Editing an antibody against a helix-hairpin-helix protein

The target is a helix-hairpin-helix DNA-binding motif class 1 domain-containing protein from a hydrothermal vent metagenome, possibly just one domain of it: MKRMTNVVLSVMMFCVTPLYSGLAWSGPVNINSADALTLAKELTGIGEKKAQAIVRYRDQNGPFTNIEALTNVKGISAKIIEKNKADLNL

The starting antibody Fv, numbered sequentially along each chain, is: VH: EVQLVESGGGLVQPGGSLRLSCAASGFTINDYNIHWVRQAPGKGLEWVGWIKPEAGATNYADSVKGRFTISADTSKNTAYLQMNSLRAEDTAVYYCARNLVVRTGGYKPVIVFAYWGQGTLVTVSS VL: DIQMTQSPSSLSASVGDRVTITCRASQDIDDYLAWYQQKPGKAPKLLIYSADSLQSGVPSRFSGSGSGTDFTLTISSLQPEDFATYYCQQDYNSPQTFGQGTKVEIK

Computed backbone of the complex, before any changes:
């Protein structure tokens, strides 16, 4: 038995999803809670500098209220968001 | 035309409370962060905090955290600064301000203050 | 917190002079730097954002330069209406912080 439904659960899963593996995707990246390292690691076209800019933006401006608001971050275009659409979460 | 008008300043004793208002016109406050910035007489500028009404989120400078609360009433297009447990060092002109938005293919807010109210003076004195 | 240090604290200059004011950040802030002008009894007025971008309606005699930690505001030909206190502000990290100000006096 095991359990989890939040960050702890995101590394352990249940139900209809595959149980996981060493290379399993842990789910979409939460742009309001993921740190810069995670953002840079998991998102295409978002390196360390852009990932740090996302974290700074939400610290200064408050949480994003939609995914499209990422374009408010310097250096992040609608094209970058489209590339990562399936991997972005609030 | 973007305008911000502060009100509610006055003389208050240490330990007292005061609520400031920031009435906005020419834009919808729900779409922006509203900041409070203060300036002690003869001194420089100090950021106090912000509210993001759309998200219901706030942030505060350490110097006021736990004593000041920023709120907004979007139906009145007005932000508020509730100041409690006031101290002599809180004496200042209080400004509300809105950030600059740079339009280059979209809205890109920059945390610099292009729009300011006229300020309202708060004096904390025995 | 990022500390912003302005130099000089005050200066006196004649109409027509070139005036420079410097601002140093305690860490690299890229180009996340603004300049404000404040006249007595008035709210600050934004002059420059993003280190070198001139705000709409600001006279072209004002210019900004720098990146990283060292920034400069230049007034190419000082005018009588430029008597004011000038502030720099970083917008790189929360909390936003301001320099202590530079008072420019016209002689």
């Amino acid at each position: 038995m095991k359990r989890m439904t939040n960050v702890v659960l995101s590394v352990m899963m249940f139900c209809v999803t595959p149980l996981y593996s060493g290379l399993a995707w842990s789910g979409p990246v939460n742009i309001n809670s993921a740190d810069a390292l995670t953002l840079a690691k998991e998102l295409t076209g978002i390196g360390e500098k852009k990932a740090q800019a996302i974290v700074r933006y939400r610290d200064q401006n408050g949480p994003f209220t939609n995914i499209e608001a990422l374009t408010n971050v310097k250096g992040i275009s609608a094209k970058i968001i489209e590339k990562n659409k399936a991997d972005l979460n609030l | 035309e973007v305008q911000l008008v502060e009100s509610g300043g006055g003389l208050v004793q240490p330990g007292g409370s005061l609520r400031l208002s920031c009435a906005a016109s020419g834009f919808t406050i729900n779409d922006y962060n509203i900041h409070w910035v203060r300036q002690a007489p003869g001194k420089g500028l100090e950021w106090v905090g912000w509210i993001k009404p759309e998200a219901g989120a706030t942030n505060y400078a350490d110097s006021v955290k736990g004593r000041f609360t920023i709120s907004a009433d979007t139906s009145k297009n007005t932000a508020y600064l509730q100041m409690n447990s006031l101290r002599a060092e809180d004496t200042a002109v209080y400004y509300c301000a809105r950030n600059l938005v740079v339009r280059t293919g979209g809205y890109k807010p920059v945390i610099v203050f292009a729009y300011w109210g006229q300020g309202t003076l708060v004096t904390v004195s025995s | 917190d990022i500390q912003m240090t302005q130099s000089p604290s005050s200066l006196s200059a004649s109409v027509g002079d070139r005036v420079t004011i410097t601002c140093r950040a305690s860490q690299d802030i890229d180009d996340y730097l603004a300049w404000y002008q404040q006249k007595p009894g008035k709210a600050p007025k934004l002059l420059i954002y993003s280190a070198d971008s001139l705000q709409s309606g600001v006279p072209s005699r004002f210019s900004g330069s720098g990146s990283g930690t060292d920034f400069t505001l230049t007034i190419s030909s000082l005018q009588p209406e430029d008597f004011a206190t000038y502030y720099c502000q970083q917008d790189y990290n929360s909390p936003q912080t301001f320099g202590q100000g530079t008072k420019v006096e016209i002689k």

All structures and effects on binding here are computational judgments drawn from predicted complexes, not measurements.

What does heavy N33D/W50Y/Y107K do? Heavy N33 hydrogen bonds to the backbone of target N61, and W50 bonds to the backbone of target Q60 while lying against Q60, N61 and G62. Heavy Y107 has no lasting contact.

Prediction: The candidate underperforms in silico and cannot be placed reliably. Aspartate lacks asparagine's hydrogen bond donor and tyrosine has a smaller ring than tryptophan, so either edit could loosen the fit. The starting design remains the parent sequence.

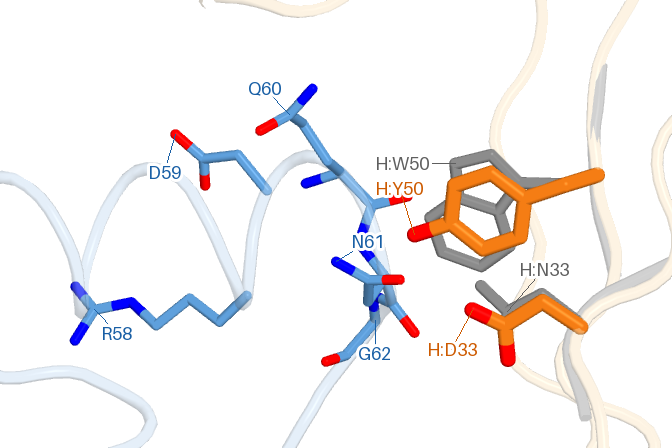
Heavy W50Y/N33D beside target Q60, N61 and G62, with old side chains gray, new ones orange and target residues blue. Only one of the repeated predictions is pictured each time, with dashes for its possible hydrogen bonds; the text goes by what most predictions agree on, which may be fewer bonds.

How about heavy K52Y/E54K with light S53K? In CDR-H2, K52 bonds to the backbone of target N61 and P63, and E54 bonds to target T65. Light S53 makes no regular contact.

Prediction: These edits are predicted to be deleterious, and the binding geometry becomes uncertain. A rigid ring may not reach the backbone carbonyls as lysine does, and lysine cannot accept a hydrogen bond as glutamate can.

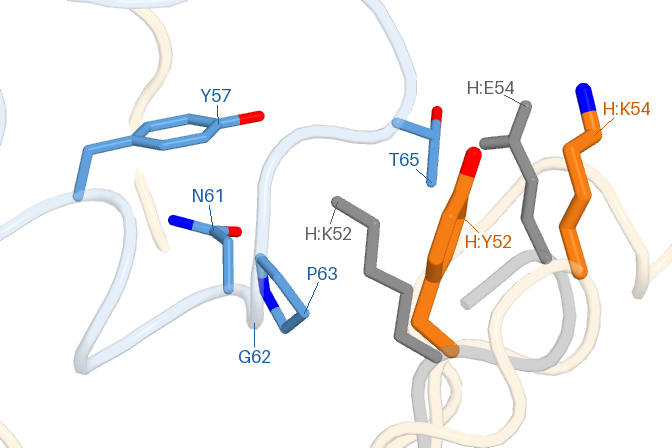
Heavy K52Y/E54K near target N61, P63 and T65.

Consider heavy E54D/N59Q with light S94A. Heavy E54 bonds to target T65, heavy N59 grazes target D59, and light S94 rests against target Q60. What follows from these small edits?

Prediction: They are predicted to destabilize the complex, leaving no dependable pose. Aspartate may be too short to reach target T65, though the other edits could contribute.

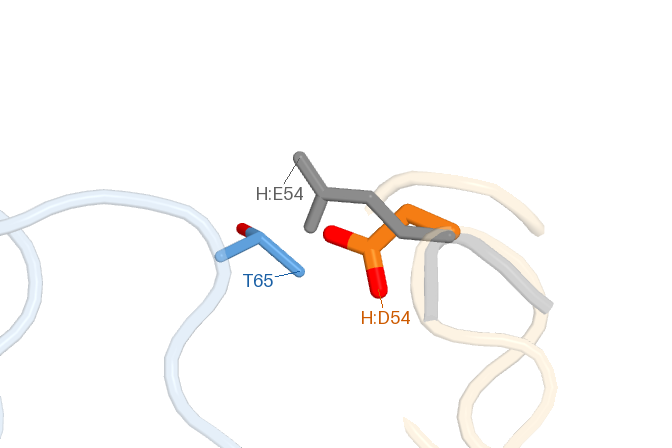
Heavy E54D near target T65.

What happens with heavy I111M and light Y32W? Heavy I111, in CDR-H3, lies against target Q60 and N61, while light Y32, in CDR-L1, lies against target K74.

Prediction: The pair underperforms in silico, with no clear placement on the target. Both replacements extend farther than the originals, so crowding is a possible cause.

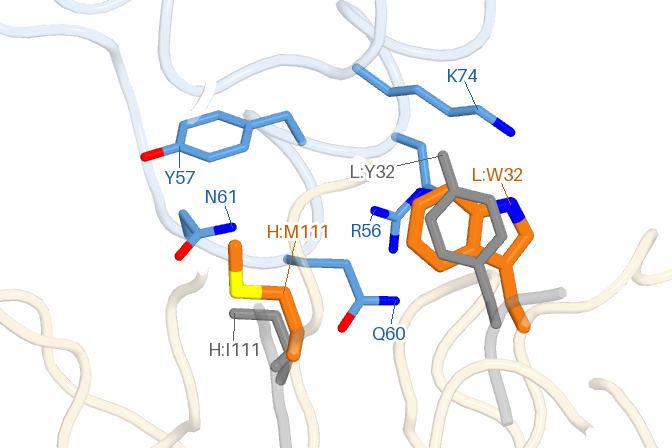
Heavy I111M and light Y32W near target Q60, N61 and K74.

How does heavy E54Q/Y107F with light D91Y fare? Heavy E54 bonds to target T65, heavy Y107 has no steady partner, and light D91 bonds to target Q60 through its own backbone.

Prediction: The candidate is predicted to be neutral and is not carried forward. Heavy Q54 keeps the bond to target T65, suggesting that reach and polarity matter more here than charge. Light Y91 keeps its backbone bond, light N93 gains one to target Q60, and heavy F107 meets target N72.

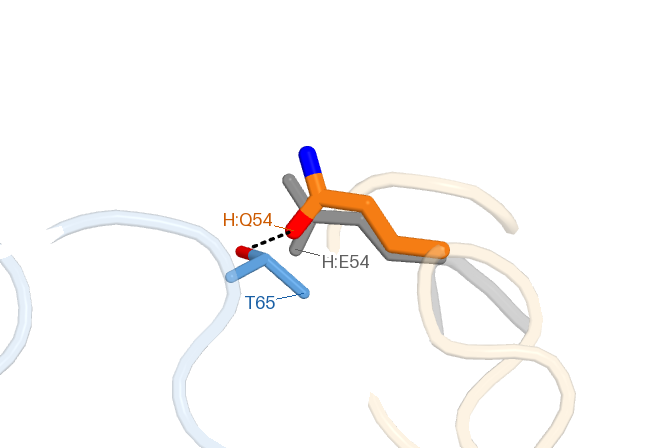
Heavy E54Q near target T65.

And heavy W50F with light D91Q/Y92R? Heavy W50 covers target Q60 through G62 and bonds to the Q60 backbone. Light D91 also bonds to target Q60, while light Y92 bonds to and leans on target R56.

Prediction: This combination is predicted to be damaging, and its pose is unresolved. Phenylalanine lacks the indole hydrogen bond donor, and the new arginine may repel target R56. The effects cannot be separated.

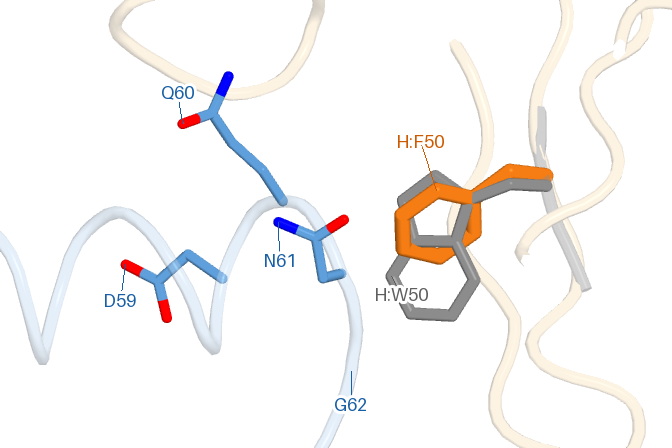
Heavy W50F near target Q60, N61 and G62.

What comes of heavy P109L with light N93G? Heavy P109, in CDR-H3, sits against target N72, and light N93, in CDR-L3, brushes target R56 and Q60.

Prediction: The candidate outperforms by a wide margin in silico and becomes the parent sequence. Heavy L109 has no steady contact, and light G93 only skims target Q60. The gains lie nearby: heavy Y107 meets target G75, and heavy K108 rests on target N72 and bonds backbone to backbone with target T71, although heavy I111 leaves target N61. Removing proline and adding glycine both relax backbone constraints, which may let the loops settle differently.

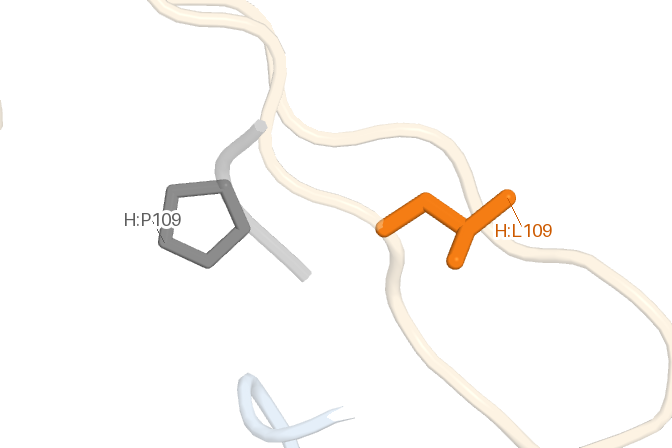
Heavy P109L, with no target residue close enough to be drawn.

What about light Y92H/S94I? These CDR-L3 residues now use their backbones to bond to target R56 and Q60, respectively.

Prediction: The edits are predicted to be strongly deleterious, and no trustworthy pose emerges. Backbone bonds still depend on side chains fitting, and a branched, nonpolar isoleucine may sit poorly beside target Q60.

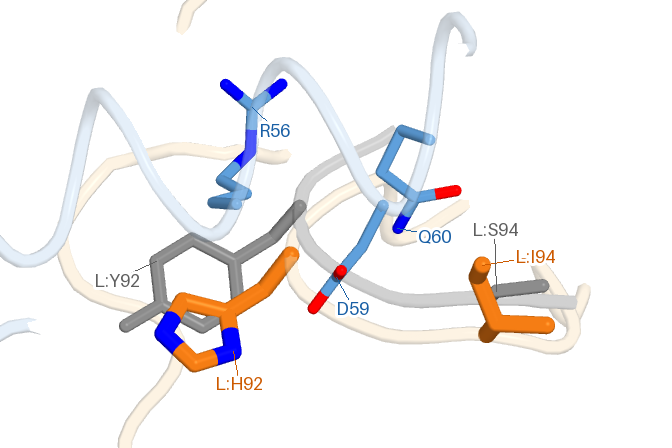
Light S94I/Y92H near target R56, D59 and Q60.

Take heavy A55N/G106E with light G93K. Heavy A55 nestles against target P63, heavy G106 has no regular contact, and light G93 grazes target Q60. How do the larger side chains fare?

Prediction: The candidate underperforms badly in silico. Heavy N55 bonds to the backbone of target P63 and touches T65, heavy E106 meets target S77, and light K93 still only grazes target Q60. However, heavy K52 loses its packing on target G62 and its bond to P63, and heavy K108 trades its backbone pairing with target T71 for a different hydrogen bond. Asparagine may be displacing heavy K52 from the target loop.

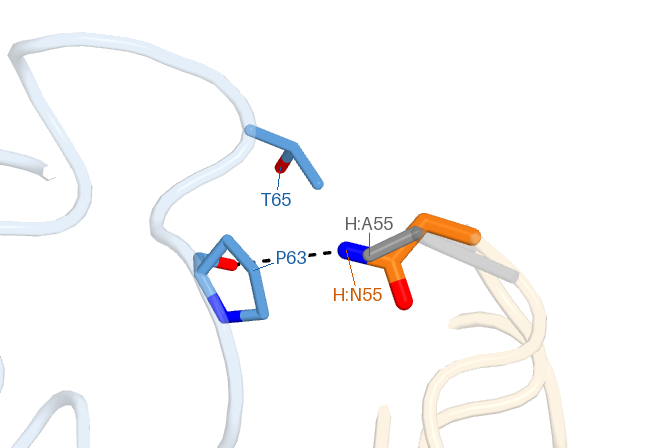
Heavy A55N near target P63 and T65.

What if heavy G106E and light G93K come with light Q96R instead? Heavy G106 has no steady partner, and light G93 and Q96 only brush target Q60.

Prediction: This set is predicted to be beneficial and becomes the parent sequence. Light R96 lies along target Q60, bonding to its backbone and to target N61, while heavy E106 and light K93 touch the target only faintly. Arginine's reach and hydrogen bond donors plausibly suit this helix end. The contrast with the previous candidate points toward light Q96R helping, heavy A55N hurting, or both.

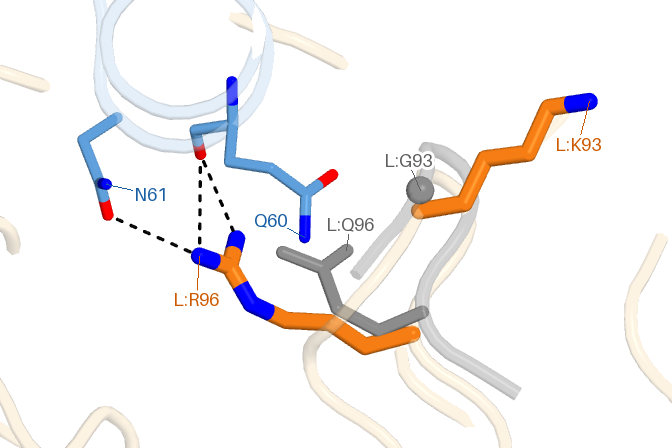
Light Q96R/G93K near target Q60 and N61.

What is the effect of heavy N33P with light R96W? Heavy N33, in CDR-H1, bonds to the backbone of target N61, and light R96 bonds to target Q60 and N61.

Prediction: The pair is predicted to destabilize the complex severely, and the antibody's position becomes uncertain. Proline cannot donate a hydrogen bond, and tryptophan is unlikely to span both target residues as arginine does.

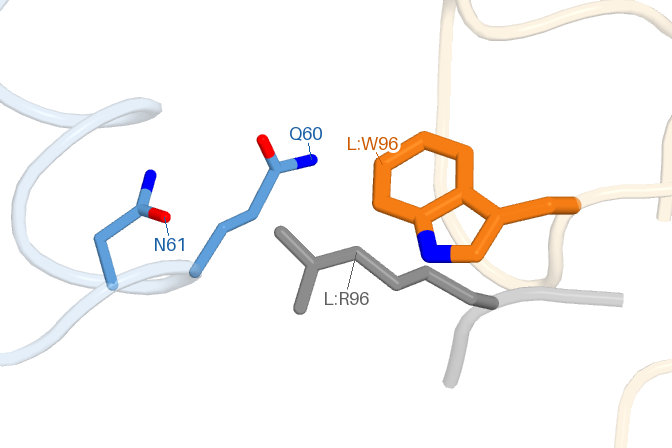
Light R96W near target Q60 and N61.

Suppose light R96W is paired with heavy Y107P. Light R96 bridges target Q60 and N61, and heavy Y107 rests on target G75. What then?

Prediction: This candidate also falls far behind in silico, without a reliable pose. Losing the arginine is the shared suspect, though proline could also distort CDR-H3.

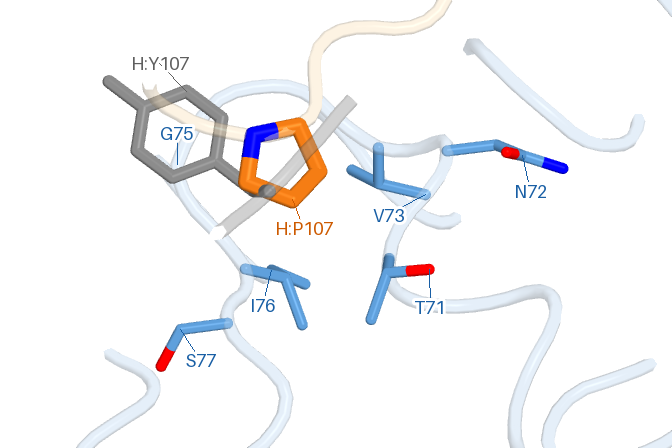
Heavy Y107P near target N72, G75 and S77.

How do heavy E54D/E106G and light K93N play out? Heavy E54 bonds to target T65, heavy E106 skims target S77 and A78, and light K93 skims target Q60.

Prediction: They are predicted to be highly damaging, with no well-defined binding mode. Both candidates carrying heavy E54D underperform, consistent with a need for reach toward target T65, but neither tests it alone.

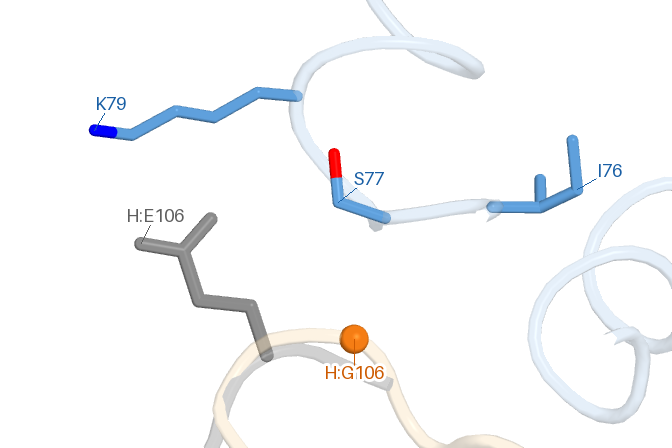
Heavy E106G near target I76, S77 and K79.

What does light D31E/S94N bring? Light D31, in CDR-L1, forms a salt bridge with target K74, and the backbone of light S94 bonds to target Q60.

Prediction: The pair is predicted to be strongly deleterious. Yet light E31 keeps the salt bridge, and light N94 adds bonds to the backbone of target D59 and Q60. Light D91 loses a salt bridge to target R56, but the contacts do not clearly explain so large a drop.

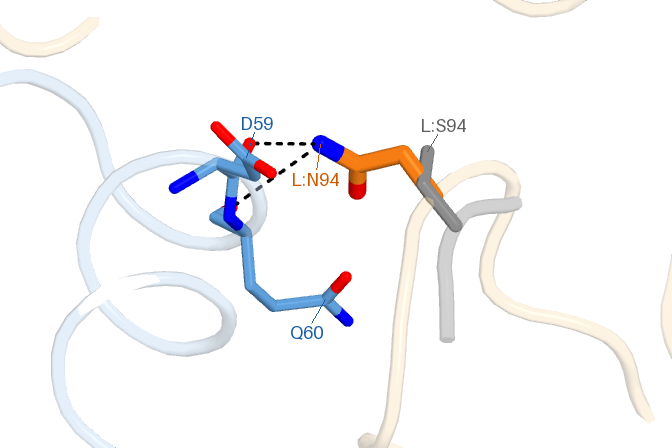
Light S94N near target D59 and Q60.

What about heavy N30S/I111G? Neither heavy N30, in CDR-H1, nor I111, in CDR-H3, has a lasting target contact in the parent sequence.

Prediction: These edits are predicted to be advantageous, giving a new parent sequence. Heavy S30 stays clear of the target, and G111 just grazes target N61. Heavy Y107 leaves target G75, heavy L109 leaves target K74, and light D91 loses its salt bridge to target R56, so that bridge appears dispensable. The contacts do not account for the gain, though glycine may give CDR-H3 room to settle.

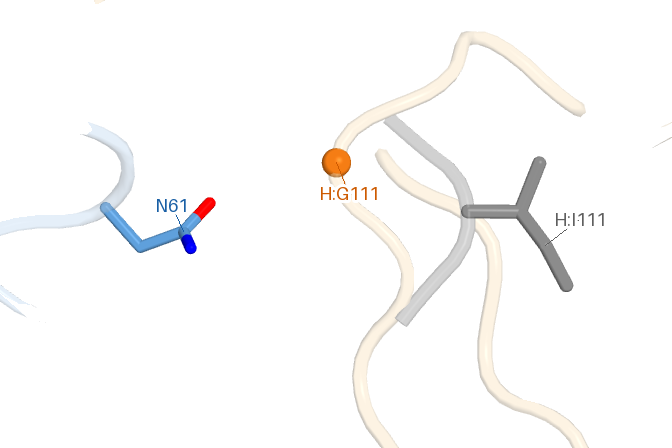
Heavy I111G near target N61.

How does light K93N/R96W compare? Light K93 brushes target Q60, while R96 bonds to target N61 and the Q60 backbone.

Prediction: It underperforms heavily in silico, and the antibody shifts. Light N93 bonds to target Q60, and heavy K108 pairs with target N72, but light W96 merely leans on target Q60. Heavy W50 loses its hold on that residue, and heavy N33 switches from the backbone of target N61 to its side chain. The bulky indole probably disrupts this polar network.

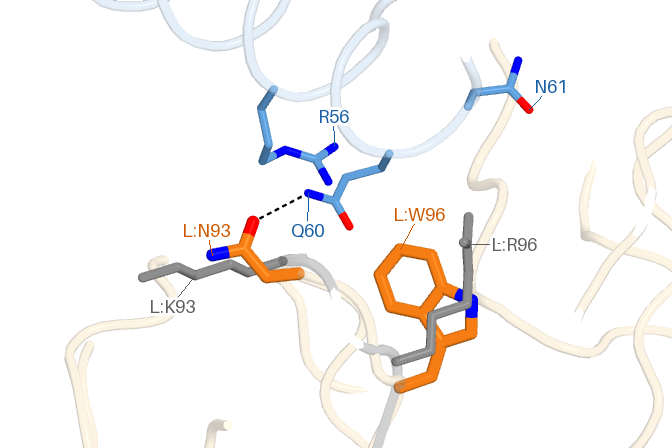
Light R96W/K93N near target R56, Q60 and N61.

What happens with heavy L109F and light R96S? Heavy L109 now lies against target Y57 and bonds through its backbone to target N72. Light R96 links target Q60 and N61.

Prediction: The candidate is predicted to be very damaging and cannot be positioned with confidence. Serine is probably too short to replace arginine's bonds, and phenylalanine may crowd target Y57.

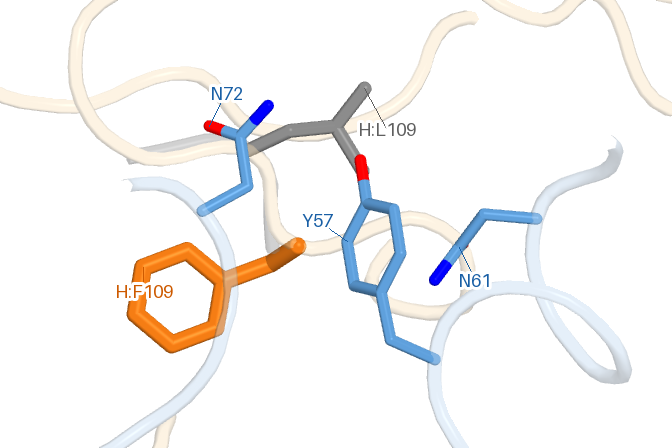
Heavy L109F near target Y57, N61 and N72.

The best design carries heavy N30S/G106E/P109L/I111G and light N93K/Q96R. It far outperforms the start in silico and has a confidently predicted interface: VH: EVQLVESGGGLVQPGGSLRLSCAASGFTISDYNIHWVRQAPGKGLEWVGWIKPEAGATNYADSVKGRFTISADTSKNTAYLQMNSLRAEDTAVYYCARNLVVRTGEYKLVGVFAYWGQGTLVTVSS VL: DIQMTQSPSSLSASVGDRVTITCRASQDIDDYLAWYQQKPGKAPKLLIYSADSLQSGVPSRFSGSGSGTDFTLTISSLQPEDFATYYCQQDYKSPRTFGQGTKVEIK

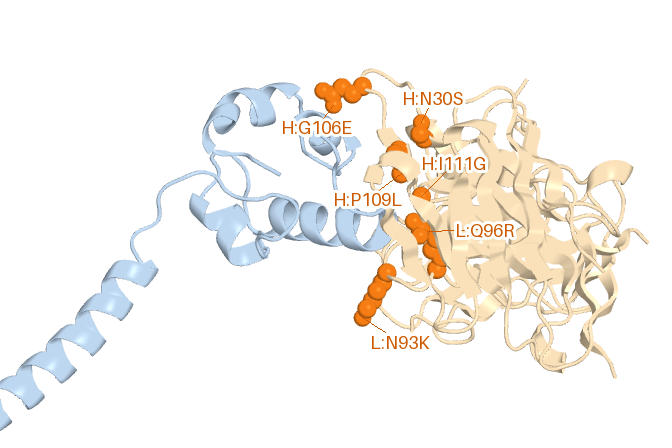
The final complex, with the target pale blue, the antibody pale orange and side chains that differ from the start as orange spheres.

The predictions favor a binder centered on the helix end at target Q60 and N61, with hydrogen bond donors from heavy N33, heavy W50 and light R96. Every candidate that replaces one of these underperforms, although always alongside other edits. Light D91, Y92 and S94 add backbone bonds to target R56 and Q60, and small serine is favored at light 94.

Along the target loop from G62 to T65, the predictions favor lysine at heavy 52, compact alanines at heavy 55 and 57 against target P63, and a long polar side chain, glutamate or glutamine, at heavy 54. Target K74 is met by acidic light D30 and D31. In CDR-H3, the favored design has leucine at heavy 109 against target Y57 and glycine at heavy 111.

The predictions argue against losing donors around target Q60 and N61, shortening heavy 54, or enlarging heavy 55 and light 94. They also caution against trusting new hydrogen bonds alone, since several candidates gain them and still fare much worse.